Editing a minibinder against a Streptomyces restriction endonuclease

The target is a restriction endonuclease from Streptomyces, possibly a single domain of it: MSATGFEQACADLLTRDGFLCPVRVGGAGDLGVDVSARDGEGRLLILQCKQYQNPVGSGHVQKFNGTARPHHGADIPVMVALNGFTQPAVDFAQHHGLILVGRSELKKWAHGQHLYDVIGLENAAL

The starting design is a 77-residue minibinder: DKKYLRRFLRFNRKLAKKYGTNVSGELLMEQMQRIIKAGEKDDEKEVDKIMEEYEKAHKKDAKRILKRIKKYEKELQ

The site on the target includes a helical stretch bearing Ala9, Asp12, Leu13 and Arg16, another running from Arg103 to His111, and a loop containing Cys21, Pro22 and Val23. The binder's second helix meets that loop, and its third lies against the helical stretches. Every structure and outcome here is a computational prediction, not a laboratory measurement. Each variant is made from, and compared with, the working design, the best one so far.

With p.Glu75Val/p.Gln77Arg in place, predicted binding stays about level. The binder's Glu75 only grazes target Met1 and Arg103, whereas valine rests on Met1 and makes a backbone hydrogen bond to Arg103. Arg77 gives up the glutamine's backbone hydrogen bond to target Lys107. Gains and losses may cancel, and neither edit is kept.

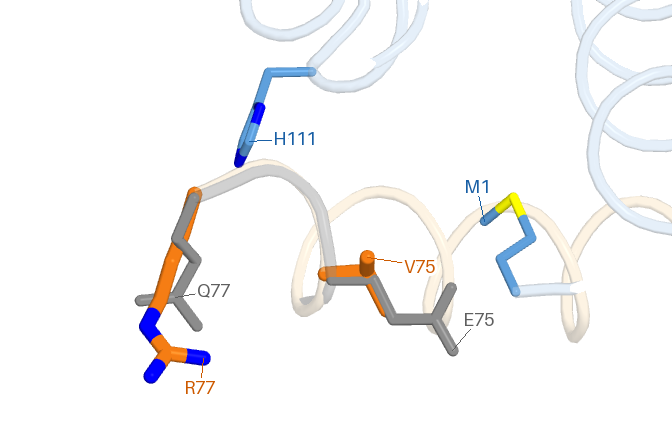
The p.Glu75Val/p.Gln77Arg edits beside target Met1 and His111, with old side chains in gray, new ones in orange and target residues in blue. Only one of the repeated predictions is pictured each time, with dashes for its possible hydrogen bonds; only those that persist from model to model count as bonds in the text.

Against the target, the p.Glu73Gln variant is predicted to perform on par with the working design. Like glutamate, glutamine at this third-helix position lies against target His111 and hydrogen bonds to it through the backbone. Its amide can also donate a hydrogen bond, and it adds one to the backbone of target Ala110, with no evident benefit. Glu73 stays.

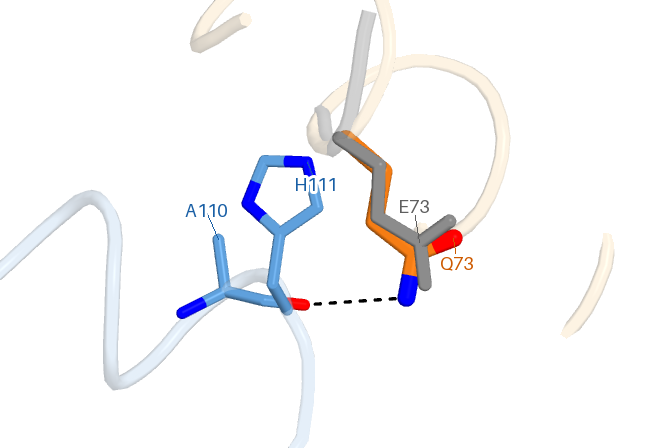
The p.Glu73Gln edit with target Ala110 and His111.

For p.Asn22Gln/p.Leu76Lys, predicted affinity is sharply down. The binder's loop residue Asn22 had only brushed target Thr15, while Leu76 rested on target Ala110. The variant cannot be placed reliably on the target, so its contacts are unknown. A lysine near target Arg103 and Lys107 could be repelled, but this pair alone cannot show which edit is responsible.

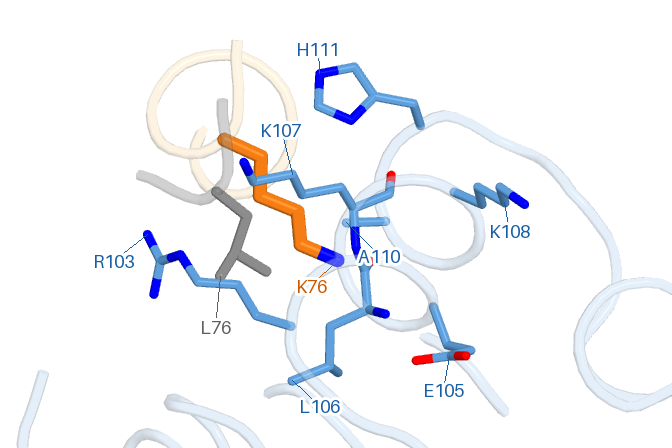
The p.Leu76Lys edit, laid onto the earlier design's pose, with target residues including Arg103, Leu106, Lys107 and Ala110.

The p.Glu73His variant, set against the working design, is a weaker binder in the prediction. Histidine still touches target His111, but the backbone hydrogen bond goes, and the binder's Tyr72 loses contact with target Met1. The rigid ring may fit here less comfortably than a flexible chain.

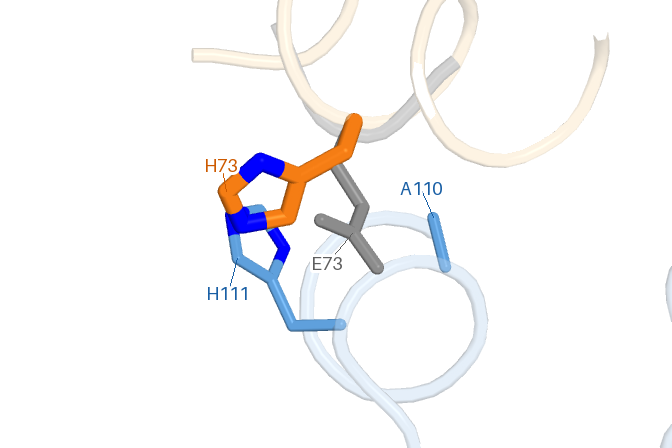
The p.Glu73His edit with target Ala110 and His111.

If p.Tyr72Phe is applied, binding is expected to go up. Tyrosine on the third helix touches target Met1, Ala9 and Asp12 and hydrogen bonds to Asp12. Phenylalanine gives up Asp12, keeps Met1 and Ala9, and reaches Phe6, Leu13, Leu106 and Ala110. Removing the hydroxyl seems to let the ring settle into a nonpolar pocket, a fit worth more than the lost hydrogen bond. Nearby, the binder's Arg68 gains packing against target Gln8 and Asp12, while Glu73 gains Ala110 and loses its backbone bond to His111. This variant becomes the working design.

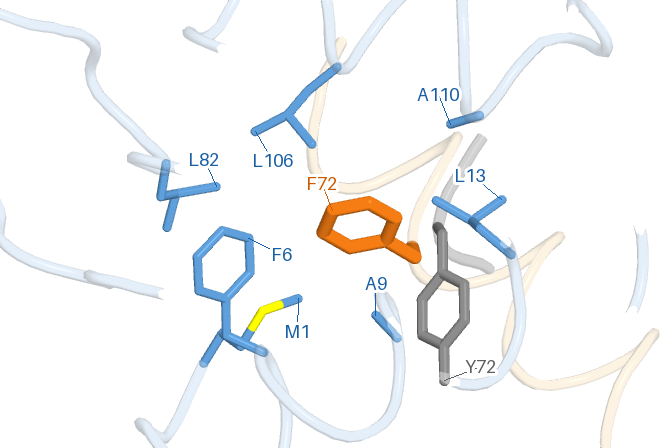
The p.Tyr72Phe edit among target Met1, Phe6, Ala9, Leu13, Leu82, Leu106 and Ala110.

If p.Val23Thr is engineered into the binder, the target should find it an essentially unchanged partner. Both residues merely skim target Thr15 from the binder's loop, and their similar shapes may explain the tolerance. The binder's Glu26 loses contact with the target's Val23 at no apparent cost. The edit is not kept.

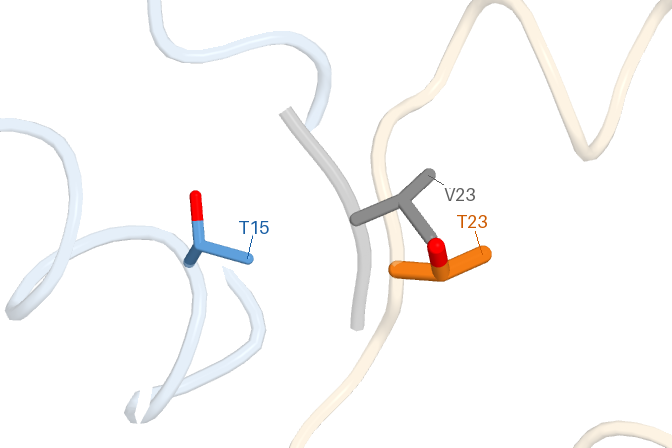
The p.Val23Thr edit beside target Thr15.

With p.Ile65Glu/p.Leu76Gln in place, predicted binding falls steeply. In the working design, Ile65 lies against target Asp12, and Leu76 now sits against target Arg103, Leu106 and Lys107. No trustworthy arrangement emerges for the variant. Glutamate would bring negative charge close to Asp12, and glutamine would make a nonpolar contact polar, so either could contribute.

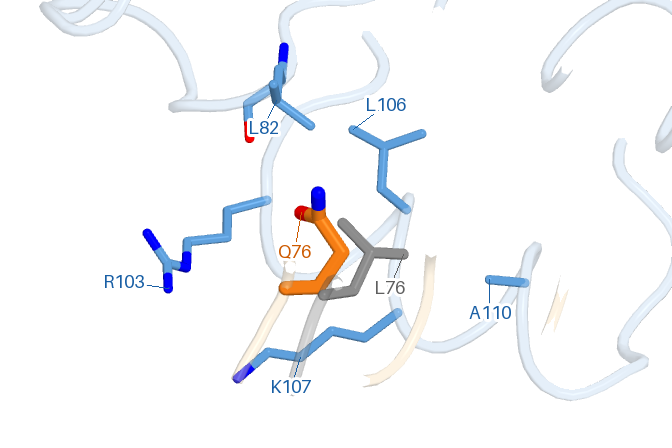
The p.Leu76Gln edit with target Leu82, Arg103, Leu106, Lys107 and Ala110.

The p.Gln33Lys/p.Glu73Gln variant performs about as well as the working design in the prediction. Position 33, on the second helix, makes no lasting contact with the target as either residue. Gln73 keeps the packing on target Ala110 and His111 and trades a hydrogen bond to His111 for one to the Ala110 backbone, apparently an even exchange. Neither edit is carried forward.

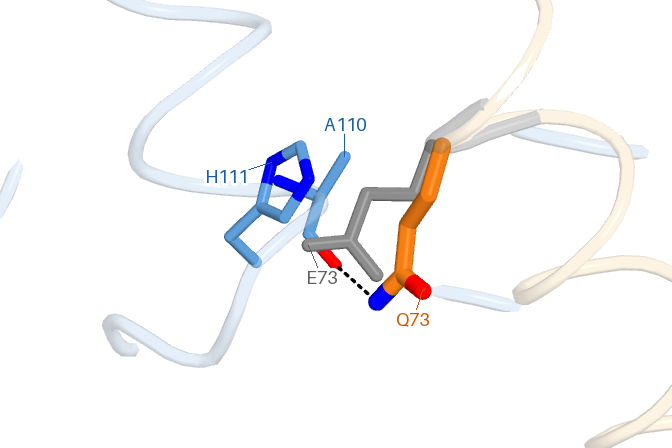
The p.Glu73Gln edit against target Ala110 and His111.

For p.Gly25Thr/p.Glu73Gln, predicted affinity is sharply up. Gly25, on the second helix, offers only a backbone hydrogen bond to target Pro22. Threonine also bonds to the Pro22 backbone and adds a small branched side chain against target Cys21 and Val23, which the binder's Met29 and Glu26 respectively cease to touch. Gln73 again bonds to the backbone of target Ala110. Since that edit has twice made little difference, Thr25 is the likely source of the gain, although it is not tested alone. Both edits join the working design.

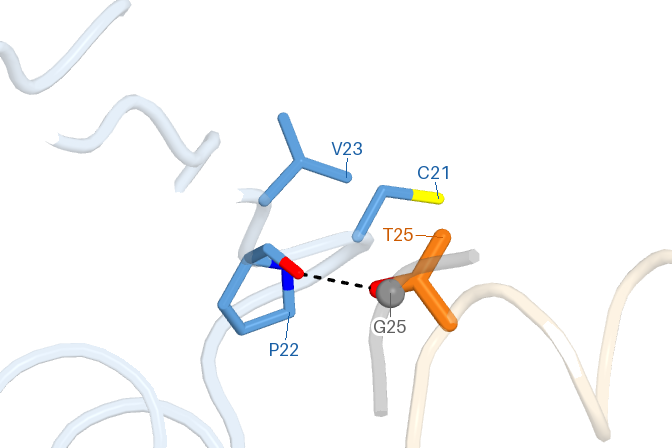
The p.Gly25Thr edit with target Cys21, Pro22 and Val23.

Set against this working design, the p.Asn22Gln variant is predicted to be a roughly equivalent binder. Asparagine only brushes target Thr15, Gly18 and Phe19. The longer glutamine packs against Thr15 and Gly18 and hydrogen bonds to the backbones of Thr15 and Phe19, perhaps merely replacing bonds to water. The edit is not kept, but its harmlessness here points to Lys76 as the trouble in the earlier pairing.

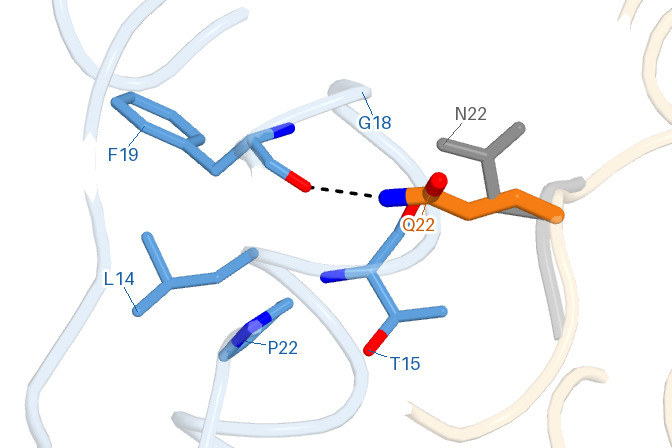
The p.Asn22Gln edit with target Leu14, Thr15, Gly18, Phe19 and Pro22.

If p.Ile69Arg is applied, binding is expected to go down a long way. Isoleucine on the third helix lies across target Asp12, Leu13 and Arg16. Arginine loses Leu13 and puts a positive charge close to Arg16, so lost nonpolar packing and repulsion probably act together. The binder's loop residue Thr21, which in the working design touches target Arg16 and hydrogen bonds to its backbone, loses both contacts.

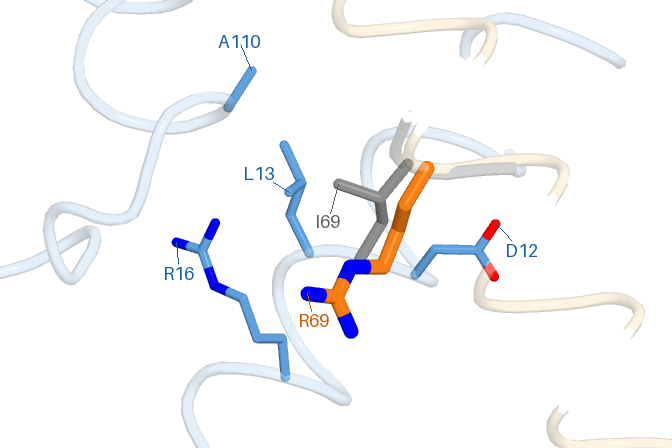
The p.Ile69Arg edit with target Asp12, Leu13, Arg16 and Ala110.

If p.Ile65Lys is built in, the target should find the binder a looser partner. Lysine keeps the isoleucine's contact with target Asp12 and adds Thr15, but no salt bridge appears, and the binder's Thr21 loses its bond to the target Arg16 backbone. The binder's Arg68 already pairs with Asp12, so another positive charge may offer less than isoleucine's compact shape.

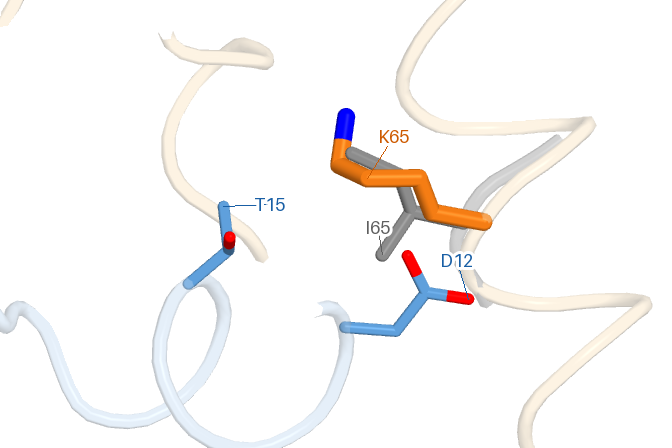
The p.Ile65Lys edit with target Asp12 and Thr15.

With p.Thr21Leu/p.Leu76Gln in place, modelled binding drops heavily. Leu21 loses the threonine's hold on target Arg16 and only grazes Thr15. Gln76 touches target Ala110 but gives up Leu106 and Lys107, and the backbone hydrogen bonds from binder positions 75 and 76 to target Arg103 disappear. Separate parts of the interface suffer, and their shares of the loss are unclear.

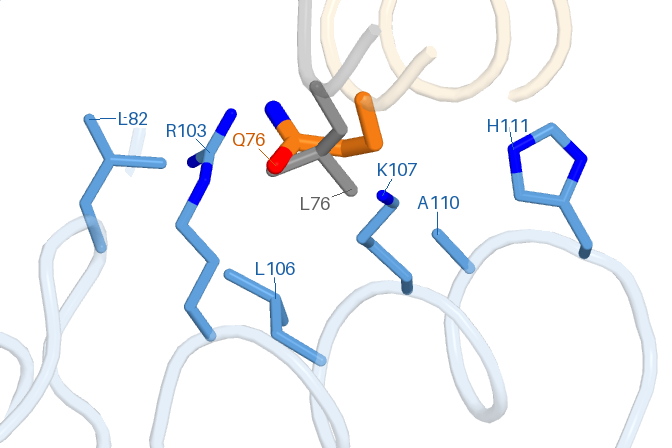
The p.Leu76Gln edit with target Leu82, Arg103, Leu106, Lys107, Ala110 and His111.

Against the target, the p.Thr21Val/p.Leu76Lys variant is predicted to perform far worse than the working design. Valine has threonine's shape and still touches target Arg16, but it lacks the hydroxyl and the hydrogen bond is lost. Lys76 stays against target Leu106 and reaches Leu82, bonding to its backbone. However, it leaves Lys107 and brings its charge near Arg103, to which binder positions 75 and 76 no longer bond. Both edits plausibly hurt.

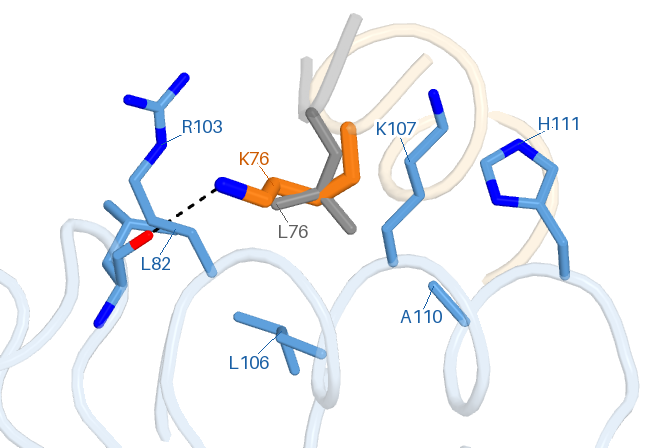
The p.Leu76Lys edit with target Leu82, Arg103, Leu106, Lys107, Ala110 and His111.

For p.Phe72Ala/p.Leu76Ile, predicted affinity is down. Ala72 is too small to fill the ring's pocket and scarcely reaches target Met1 and Ala9. Ile76 preserves leucine's contacts with target Arg103, Leu106 and Lys107, while the binder's Glu75 exchanges its bond to Arg103 for one to Met1. The emptied pocket is the likelier cause, though neither edit is tested alone.

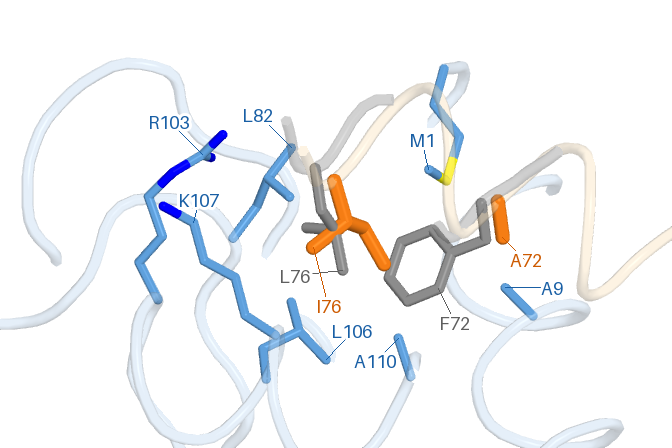
The p.Phe72Ala/p.Leu76Ile edits with target residues including Met1, Ala9, Arg103, Leu106 and Lys107.

The p.Leu76Gln variant, compared with the working design, is a weaker binder in the prediction. Glutamine again trades target Leu106 and Lys107 for Ala110, the backbone bonds to Arg103 go, and the binder's Thr21 loses its packing on target Arg16. This single edit supports a preference for a nonpolar side chain at 76. The loss is milder than with p.Thr21Leu added, which suggests that Thr21 matters in its own right.

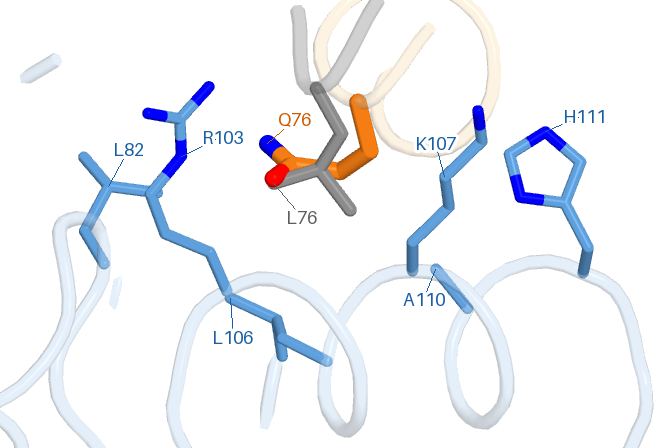
The p.Leu76Gln edit among target Leu82, Arg103, Leu106, Lys107, Ala110 and His111.

If p.Val23Leu is applied, binding is expected to go down steeply. Leucine, like valine, hardly touches target Thr15, so its own contacts do not explain the result. The binder's Thr21 does lose its bond to the target Arg16 backbone. Since threonine was tolerated at 23, the loop may depend on a small side chain branched close to the backbone to hold its shape.

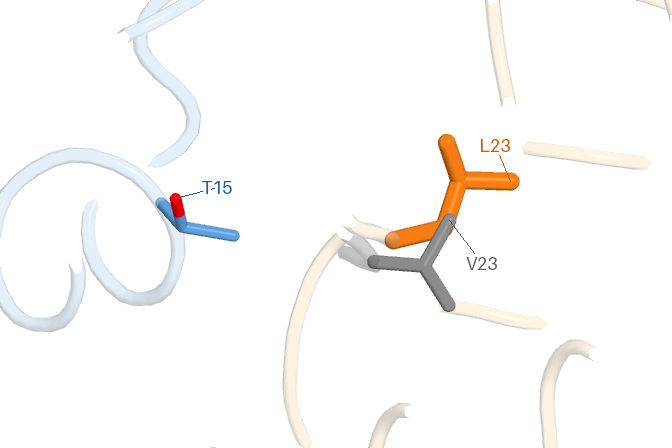
The p.Val23Leu edit beside target Thr15.

The best design overall carries p.Gly25Thr/p.Tyr72Phe/p.Glu73Gln. It is predicted to bind far better than the start, with a confidently modelled interface: DKKYLRRFLRFNRKLAKKYGTNVSTELLMEQMQRIIKAGEKDDEKEVDKIMEEYEKAHKKDAKRILKRIKKFQKELQ

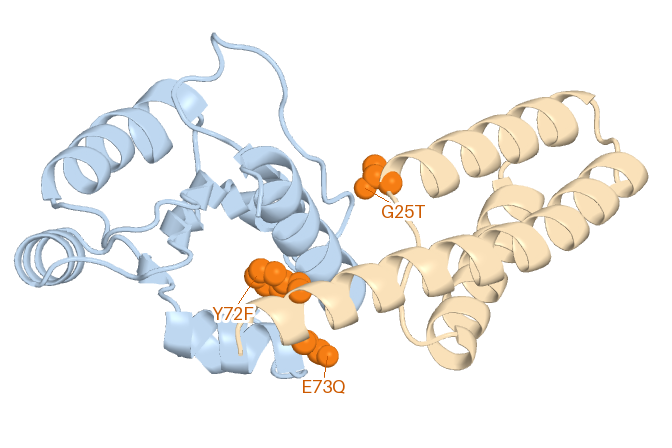
The final complex, with the target in pale blue, the binder in pale orange and the side chains that differ from the start as orange spheres.

For this target, the predictions favor a nonpolar face on the binder's third helix. Phe72 fills the pocket formed by target Met1, Phe6, Ala9, Leu13, Leu106 and Ala110, and does better there than tyrosine. Ile65 and Ile69 cover the stretch from target Asp12 to Arg16, with Arg68 supplying a salt bridge to Asp12. Leu76 lies against target Leu106 and Lys107, while the backbone at 75 and 76 bonds to Arg103. Position 73, beside target Ala110 and His111, accepts glutamine or glutamate.

Elsewhere, the predictions favor small branched residues: Thr25 against the target's Cys21 to Val23 loop, Thr21 bonding to the target Arg16 backbone, and valine or threonine at binder position 23. They weigh against charge at 65 and 69, lysine or glutamine at 76, histidine at 73, leucine at 23 and, less certainly, a tiny residue at 72 or a nonpolar one at 21. Extra hydrogen bonds at 22 and 73 bring no predicted gain by themselves, whereas both improvements come with a side chain fitting against nonpolar target surface.